# Designing a minibinder against an SMI1/KNR4 family protein

The target, an SMI1/KNR4 family protein from Actinomycetes: MVPAGLPAALAVVGGERDGLLTATGVHLYASRDIPERNATYEGARYAPGFVLVGDDSGGLGFLVRADDPASPVFSSDLGDLDPAGFLPVAADLSSWAAALDSARAK

The starting design, an 85-residue minibinder: SEVEKAIADAILKSVLRILYRLENEQGNDPDINSAIRLLLALKRGEAEDDEKVIEELKERLKEIFGGNVDEIIEIVREAVKILRQ

The predicted pose of the binder on its target:
């Protein structure tokens, strides 16, 4: 069971986990940091029903649907967070996380 | 004008990009998180008092950069002024 405030898709990736940061600055947040990152960007207000799970260190955020274990990963501009502008960037969180793990910064 | 506002918006996004990078490189720092939130509120026009938010932003940026941030603050102030036109 994913803890309260964490996305259902996280359970598919294995629940509690540390963050991943690639050499190019793409960041999958640690499970413990997801609530604070969502508070910072006001995800509940600007992207209701979604959870911010990462960003690219350059202004692009990555989100999944809160209650969908099979959610795709979407991207959106963190400065203009809006579901109308979401673009799918990975089929699911597991696939996205695996790609990031392969590109991990040292 | 709409061109001026687009430039002002881009300026605020450029300042935000510096903070986004620092947040990921230096970890989850409360001062960086607060600075991001304050800048986004200014950009979105959601501050009840822009100057109060700008002064709080200045204090956060001082903690983050460890020194004088007046030039960045004046850039932010001018961009916000343009966005409010």
């Amino acid at each position: 069971m994913v803890p309260a405030g964490l996305p259902a898709a996280l359970a598919v990736v294995g629940g509690e986990r540390d963050g991943l940061l690639t050499a190019t600055g793409v960041h999958l947040y640690a499970s413990r940091d997801i609530p604070e990152r969502n508070a910072t960007y006001e995800g509940a207000r600007y992207a209701p029903g979604f959870v911010l799970v990462g960003d690219d260190s350059g202004g692009l955020g990555f989100l999944v649907r809160a209650d969908d274990p099979a959610s795709p990963v979407f991207s959106s501009d963190l400065g203009d967070l809006d579901p109308a502008g979401f673009l799918p960037v990975a089929a699911d969180l597991s696939s996205w996380a695996a790609a990031l793990d392969s590109a991990r910064a040292k | 004008s709409e061109v001026e506002k687009a430039i002002a918006d881009a300026i605020l996004k450029s300042v935000l990009r510096i903070l986004y990078r620092l947040e990921n490189e230096q970890g989850n720092d409360p001062d960086i998180n607060s600075a991001i939130r304050l800048l986004l509120a200014l950009k979105r026009g959601e501050a009840e008092d822009d100057e109060k938010v700008i002064e709080e932003l200045k204090e956060r940026l001082k903690e983050i950069f460890g020194g004088n941030v007046d030039e960045i603050i004046e850039i932010v102030r001018e961009a916000v002024k343009i966005l409010r036109q």

The target's site combines helical residues, including R37, T40, Y41, R45 and Y46, strand residues such as H27, D55 and D77, and loops carrying S57 to G59 and L78 to D80. The binder meets it with its first two helices and adjoining loops.

Every structure and every verdict on binding here comes from computation, not experiment. All mutations are in the binder, and each variant is built on and compared with the reference, the best design so far.

## R21N and K43N

What happens with asparagine in place of basic residues in helices 1 and 2? Predicted binding is weaker. Binder R21 only grazes target S57, whereas K43 forms a salt bridge with target D80 and a hydrogen bond to the G79 backbone. Losing lysine's reach and charge may matter, but the variant cannot be placed reliably, and either mutation could be responsible.

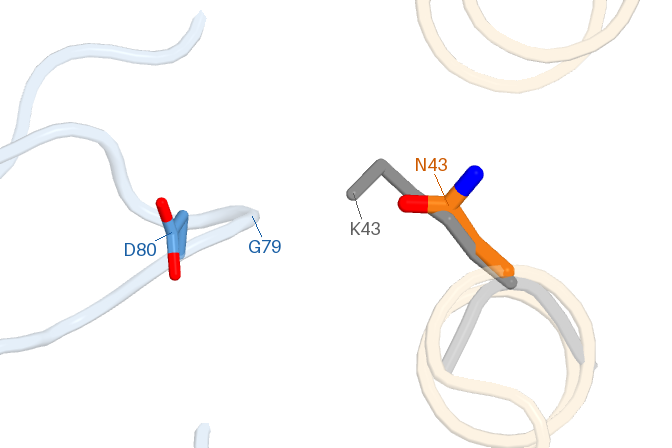
K43N beside target G79 and D80, with the old side chain gray, the new one orange and target residues blue. These views use one predicted model apiece and draw its polar contacts as dashes; the text counts only contacts that most of the models share.

## K43Q and R44Q

How do two glutamines fare in helix 2? The pair is predicted to be deleterious. In the reference, binder K43 engages target G79 and D80, and binder R44 lies against target Y46. Removing two positive charges near an acidic loop is a plausible cost, though the variant's position is too uncertain to show new contacts.

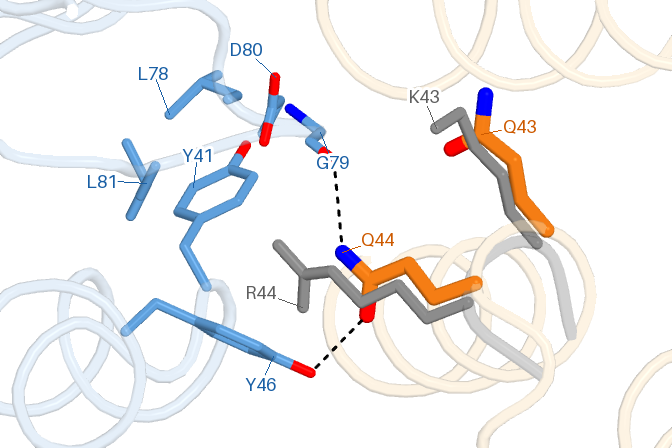
K43Q and R44Q with target Y41, Y46 and L78 to L81.

## N24H and I75L

What follows from histidine in helix 1 and leucine in helix 4? The variant ranks far lower. Binder N24 hydrogen-bonds to target H27, R37, D55 and S57, while I75 has no lasting contact. A bulkier ring may not fit where the small amide both donates and accepts bonds. No dependable arrangement emerges, however, and an effect of I75L on the fold cannot be excluded.

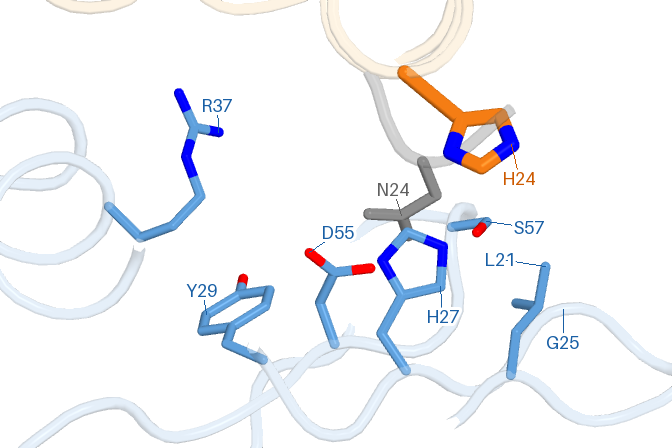
N24H among target H27, R37, D55 and S57.

## E46M

Can methionine replace glutamate in the loop after helix 2? The mutation is predicted to diminish binding. Binder E46 forms a salt bridge with target R45 and a hydrogen bond with Y46. Methionine only rests against that tyrosine, and binder N24 also loses its bond to target R37. Nonpolar contact seems a poor exchange for the carboxylate's interactions.

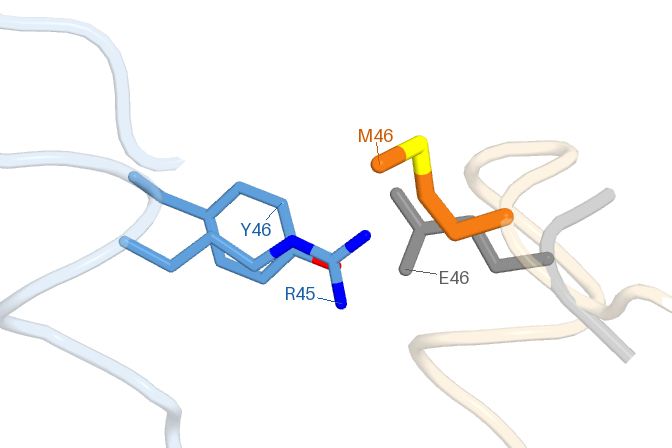
E46M beside target R45 and Y46.

## R17I

What does isoleucine do at this helix 1 position? It is predicted to be neutral, so the reference stays. Both side chains lie against target G58, suggesting that this contact needs no charge. Other shifts may offset one another: binder R44 gains a salt bridge to target E42, for example, while binder K13 loses one to D80.

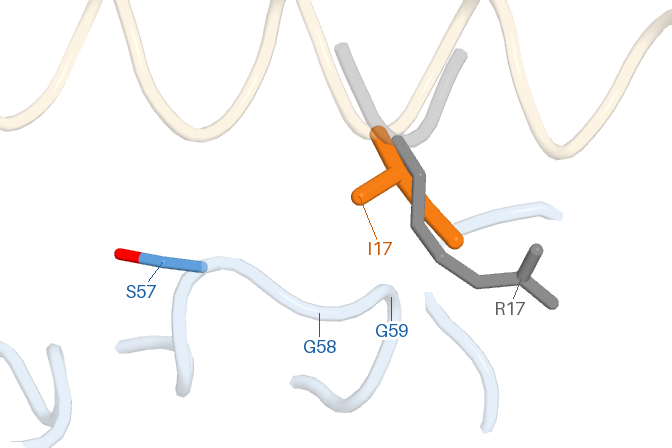
R17I next to target S57, G58 and G59.

## R21E and R37K

How does a charge reversal in helix 1 combine with lysine in helix 2? Predicted binding is weaker. Binder position 21 brushes target S57 either way. Binder R37 lightly touches target T40 and E42, and K37 sits more firmly against E42. These contacts do not explain the decline, although added negative charge may suit this largely acidic site poorly.

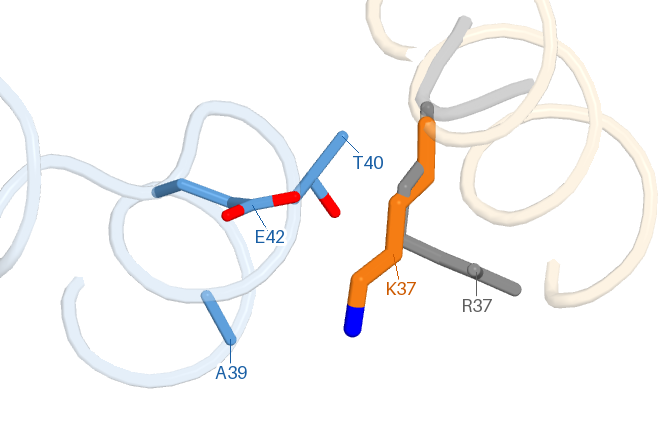
Binder R37K near target A39, T40 and E42.

## E23D and L40N

What comes of a shorter acid in helix 1 and an amide in helix 2? The variant ranks lower and has no trustworthy placement. In the reference, binder E23 forms a salt bridge with target R37 and a hydrogen bond with Y41, while binder L40 nestles against target Y41 and G79. Aspartate may fall short of its partners, asparagine may spoil the nonpolar contact, or both.

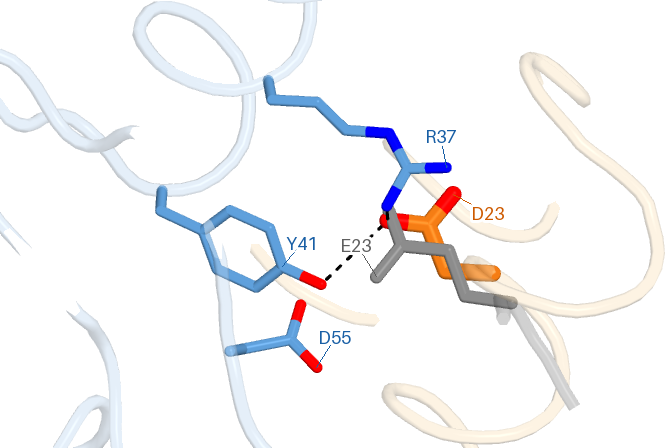
E23D with target R37, Y41 and D55.

## E23Q

What if the same helix 1 glutamate becomes glutamine? This is predicted to be beneficial, and the variant becomes the reference. Binder E23 pairs with target R37 but also sits near the like charge of D55. Q23 gives up the salt bridge, keeps the contact with R37 and the hydrogen bond to Y41, and adds a backbone hydrogen bond with R37. Relief from repulsion, with length preserved, probably outweighs the lost charge pair.

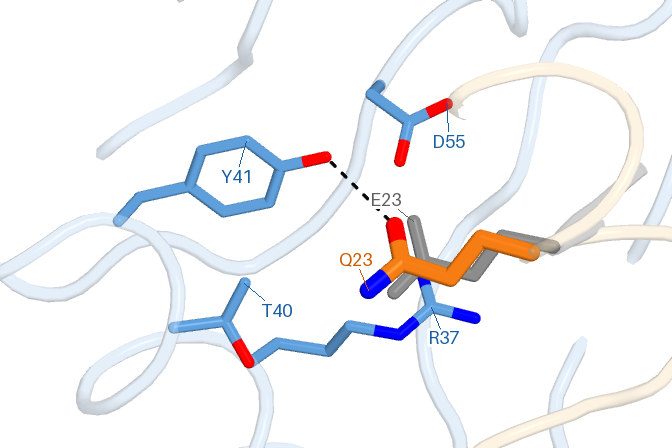
E23Q with target R37, T40, Y41 and D55.

## G27I and I36L

What is the effect of isoleucine in the first loop with leucine in helix 2? The pair is predicted to boost binding and is carried forward. Binder G27 has no stable contact, whereas I27 skims target H27, D33 and R37. Binder L36 keeps isoleucine's contact with target T40 but not Y41.

Elsewhere, binder Y20 gains a hydrogen bond to the target's G79 backbone as K43 loses its own, and binder K13 loses its salt bridge to D80. A slight reseating may help, but neither mutation can take sole credit.

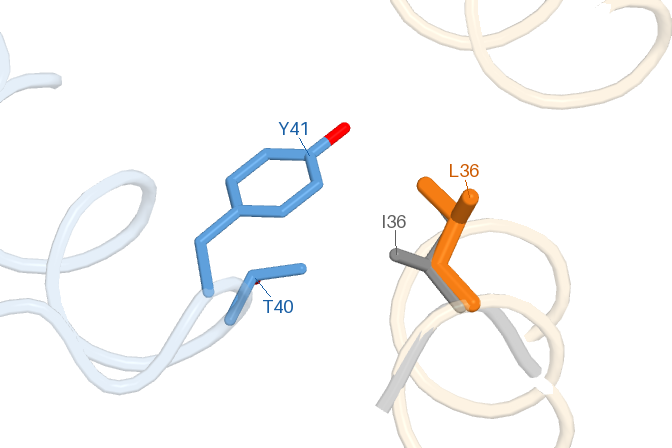
I36L beside target T40 and Y41.

## Y20E and E46D

How do glutamate in helix 1 and aspartate after helix 2 perform? Predicted binding is much weaker, with no well-defined complex. Binder Y20 spreads across target Y41, G58, G59 and L78 and bonds to the G79 backbone. Glutamate cannot supply that broad aromatic surface, which is probably the larger loss. Shortening binder E46 could also strain its salt bridge with target R45.

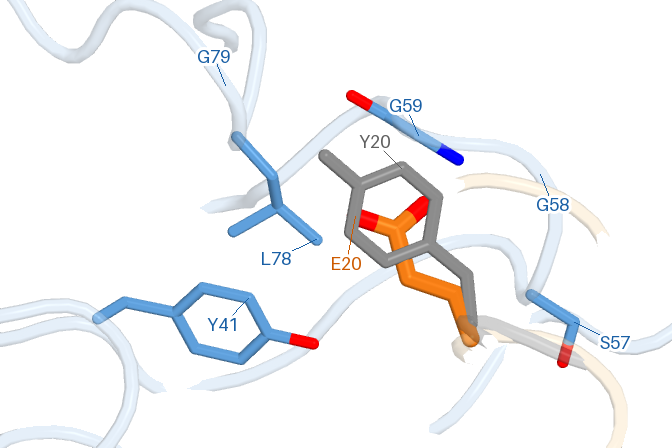
Y20E, with the variant laid onto the earlier design's pose, among target Y41, S57 to G59, L78 and G79.

## R21F

Does an aromatic ring at this helix 1 position make a difference? The variant ranks about level and is not kept. Binder R21 and F21 make the same backbone-to-backbone hydrogen bond with target S57. That bond does not involve the side chain, which may explain the tolerance.

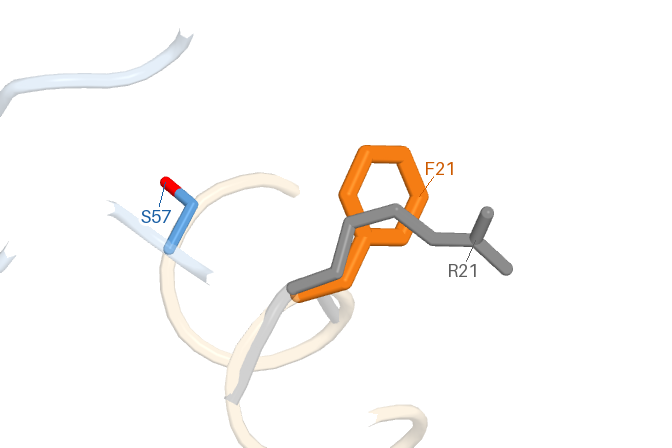
R21F beside target S57.

## P30K

What about lysine for proline at the start of helix 2? Predicted binding is essentially unchanged, and so is the reference. Neither residue keeps up any contact with the target, so the new charge has no apparent partner.

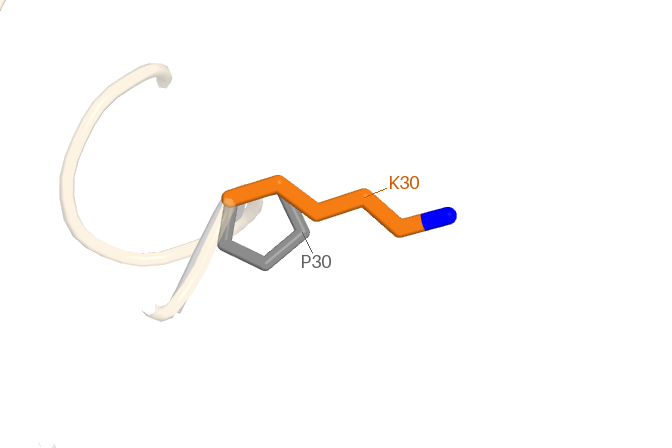
P30K, with no target residue close enough to be drawn.

## I27R and E46L

What happens when one loop gains arginine and another gains leucine? The combination is predicted to be deleterious. Binder R27 replaces isoleucine's light contacts with a salt bridge to target D33, but it also approaches the positive R32. Binder L46 gives up the salt bridge to target R45 and merely brushes R45 and Y46, and binder Y20 loses its bond to G79. The lost acid echoes E46M, though both mutations may contribute.

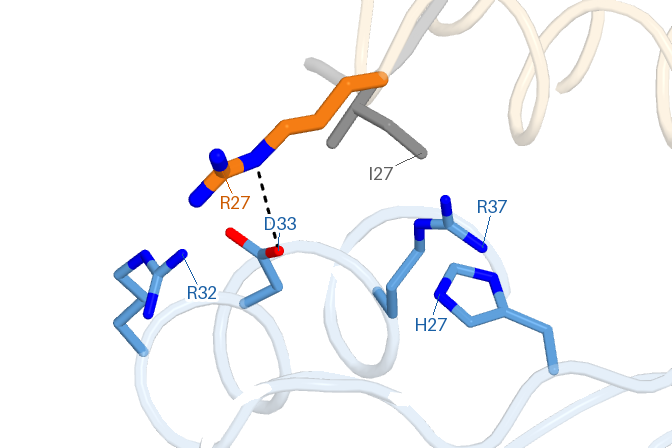
I27R with target H27, R32, D33 and R37.

## L40S

Can serine stand in for this helix 2 leucine? It is predicted to diminish binding sharply, and the variant finds no convincing position. Binder L40 fills the space against target Y41 and G79, which a small polar side chain would probably leave open. As a single mutation, it ties the loss to position 40 and suggests that L40N contributes to the earlier decline.

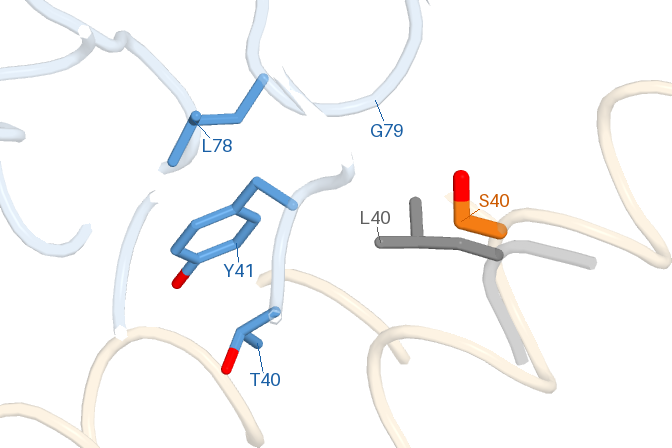
L40S with target T40, Y41, L78 and G79.

## N28G and K43R

How does glycine in the first loop pair with arginine in helix 2? The variant ranks higher and becomes the reference. Binder K43 by now only grazes target G79, whereas R43 hydrogen-bonds to its backbone. G28 drops asparagine's bond to target D33, binder I27 settles against target H27, and binder R21 loses its backbone bond to S57. Arginine's reach and a more flexible loop could each help, and their effects are not separated.

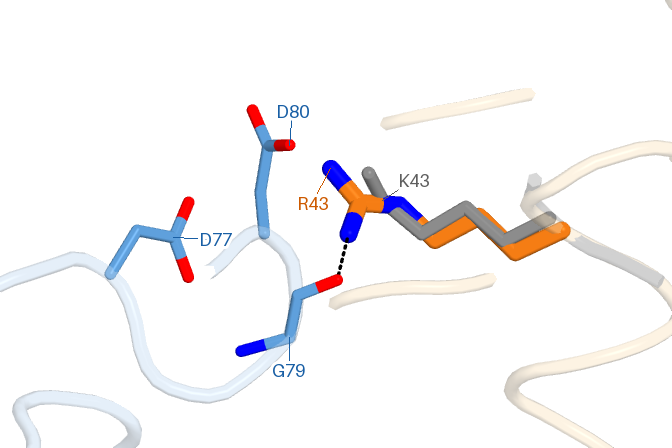
K43R near target D77, G79 and D80.

## N33P

What does proline do early in helix 2? The mutation is predicted to be neutral and is not adopted. Binder N33 hydrogen-bonds to target E36, while P33 only just reaches E36 and T40, and binder Q23 loses its close fit against target Y41. The lost bond seems dispensable, and proline is often tolerated in a helix's first turn.

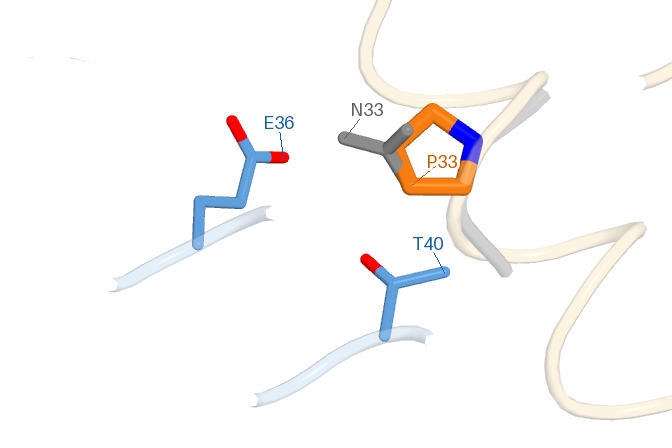
N33P beside target E36 and T40.

## L40M and R43N

What results from methionine and asparagine in helix 2? Predicted binding is weaker. Binder M40 preserves leucine's contacts with target Y41 and G79, but N43 loses the bond to G79 and has no regular partner. Binder R44 also switches its salt bridge from target E42 to D80. The shorter residue at 43 is the likelier cause, though methionine is not tested alone.

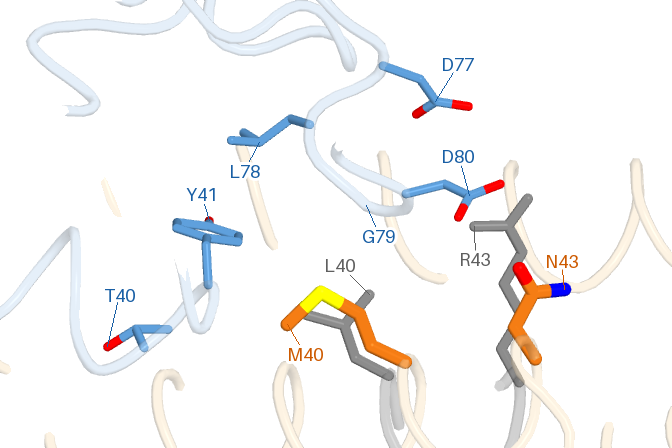
L40M and R43N with target T40, Y41 and D77 to D80.

## S34E and L36I

What if helix 2 gains a glutamate and gets its original isoleucine back? The variant ranks about the same, leaving the reference in place. Binder position 34 stays out of contact. I36 touches target Y41 as well as T40, while binder Y20 loses its bond to G79 and binder R37 its contact with T40. These shifts may cancel, suggesting that either nonpolar residue serves at 36.

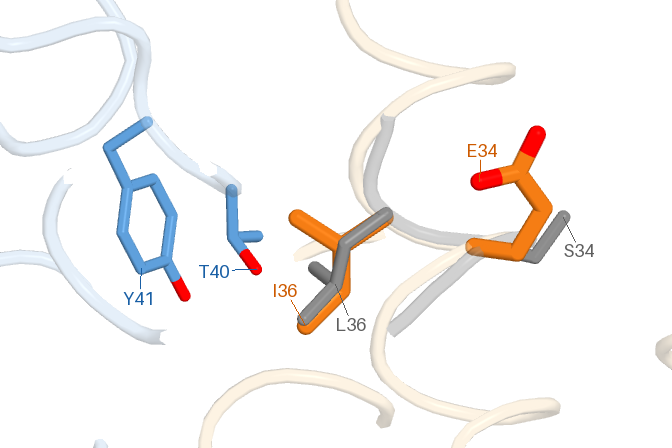
L36I and S34E with target T40 and Y41.

## The final design

The best design overall is the N28G and K43R variant, which also carries E23Q, G27I and I36L. It ranks far higher than the start, and its interface is predicted with confidence.

Its sequence: SEVEKAIADAILKSVLRILYRLQNEQIGDPDINSALRLLLALRRGEAEDDEKVIEELKERLKEIFGGNVDEIIEIVREAVKILRQ

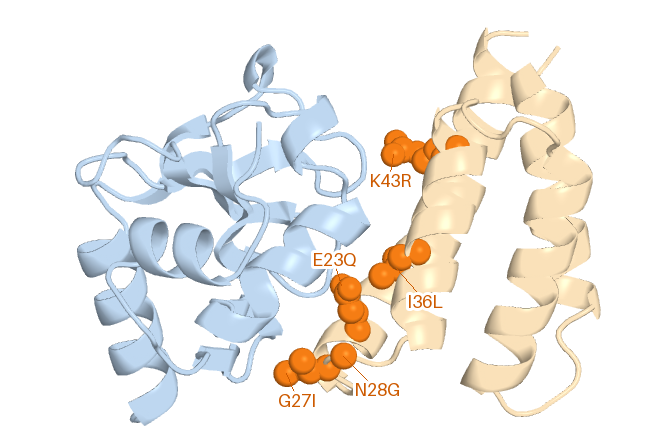
The whole final complex, with the target pale blue, the binder pale orange and side chains that differ from the start as orange spheres.

## What this target wants

The predictions favor a nonpolar core around target Y41 and the nearby loops, supplied by binder Y20 and L40, with leucine or isoleucine at binder 36 against target T40. The evidence is most direct for L40, since Y20 is changed only in a pair.

Beside that core, they favor neutral amides: binder Q23 by target R37 and Y41, and binder N24 among target H27, R37, D55 and S57. At the edges, they favor a long basic residue at binder 43 reaching target G79, and glutamate at binder 46 facing target R45. The best design also keeps binder R44 by target E42 and Y46, and sets binder I27, followed by glycine, against target H27, although these residues are never tested singly.

Binder positions 17, 21, 30, 33 and 34 tolerate at least one substitution with little predicted effect. The changes to avoid, on these predictions, are a small polar residue at 40, an acid at 23 near target D55 and a nonpolar residue at 46. Paired mutations also argue against an acid at 20, a bulky ring at 24 and an uncharged amide at 43.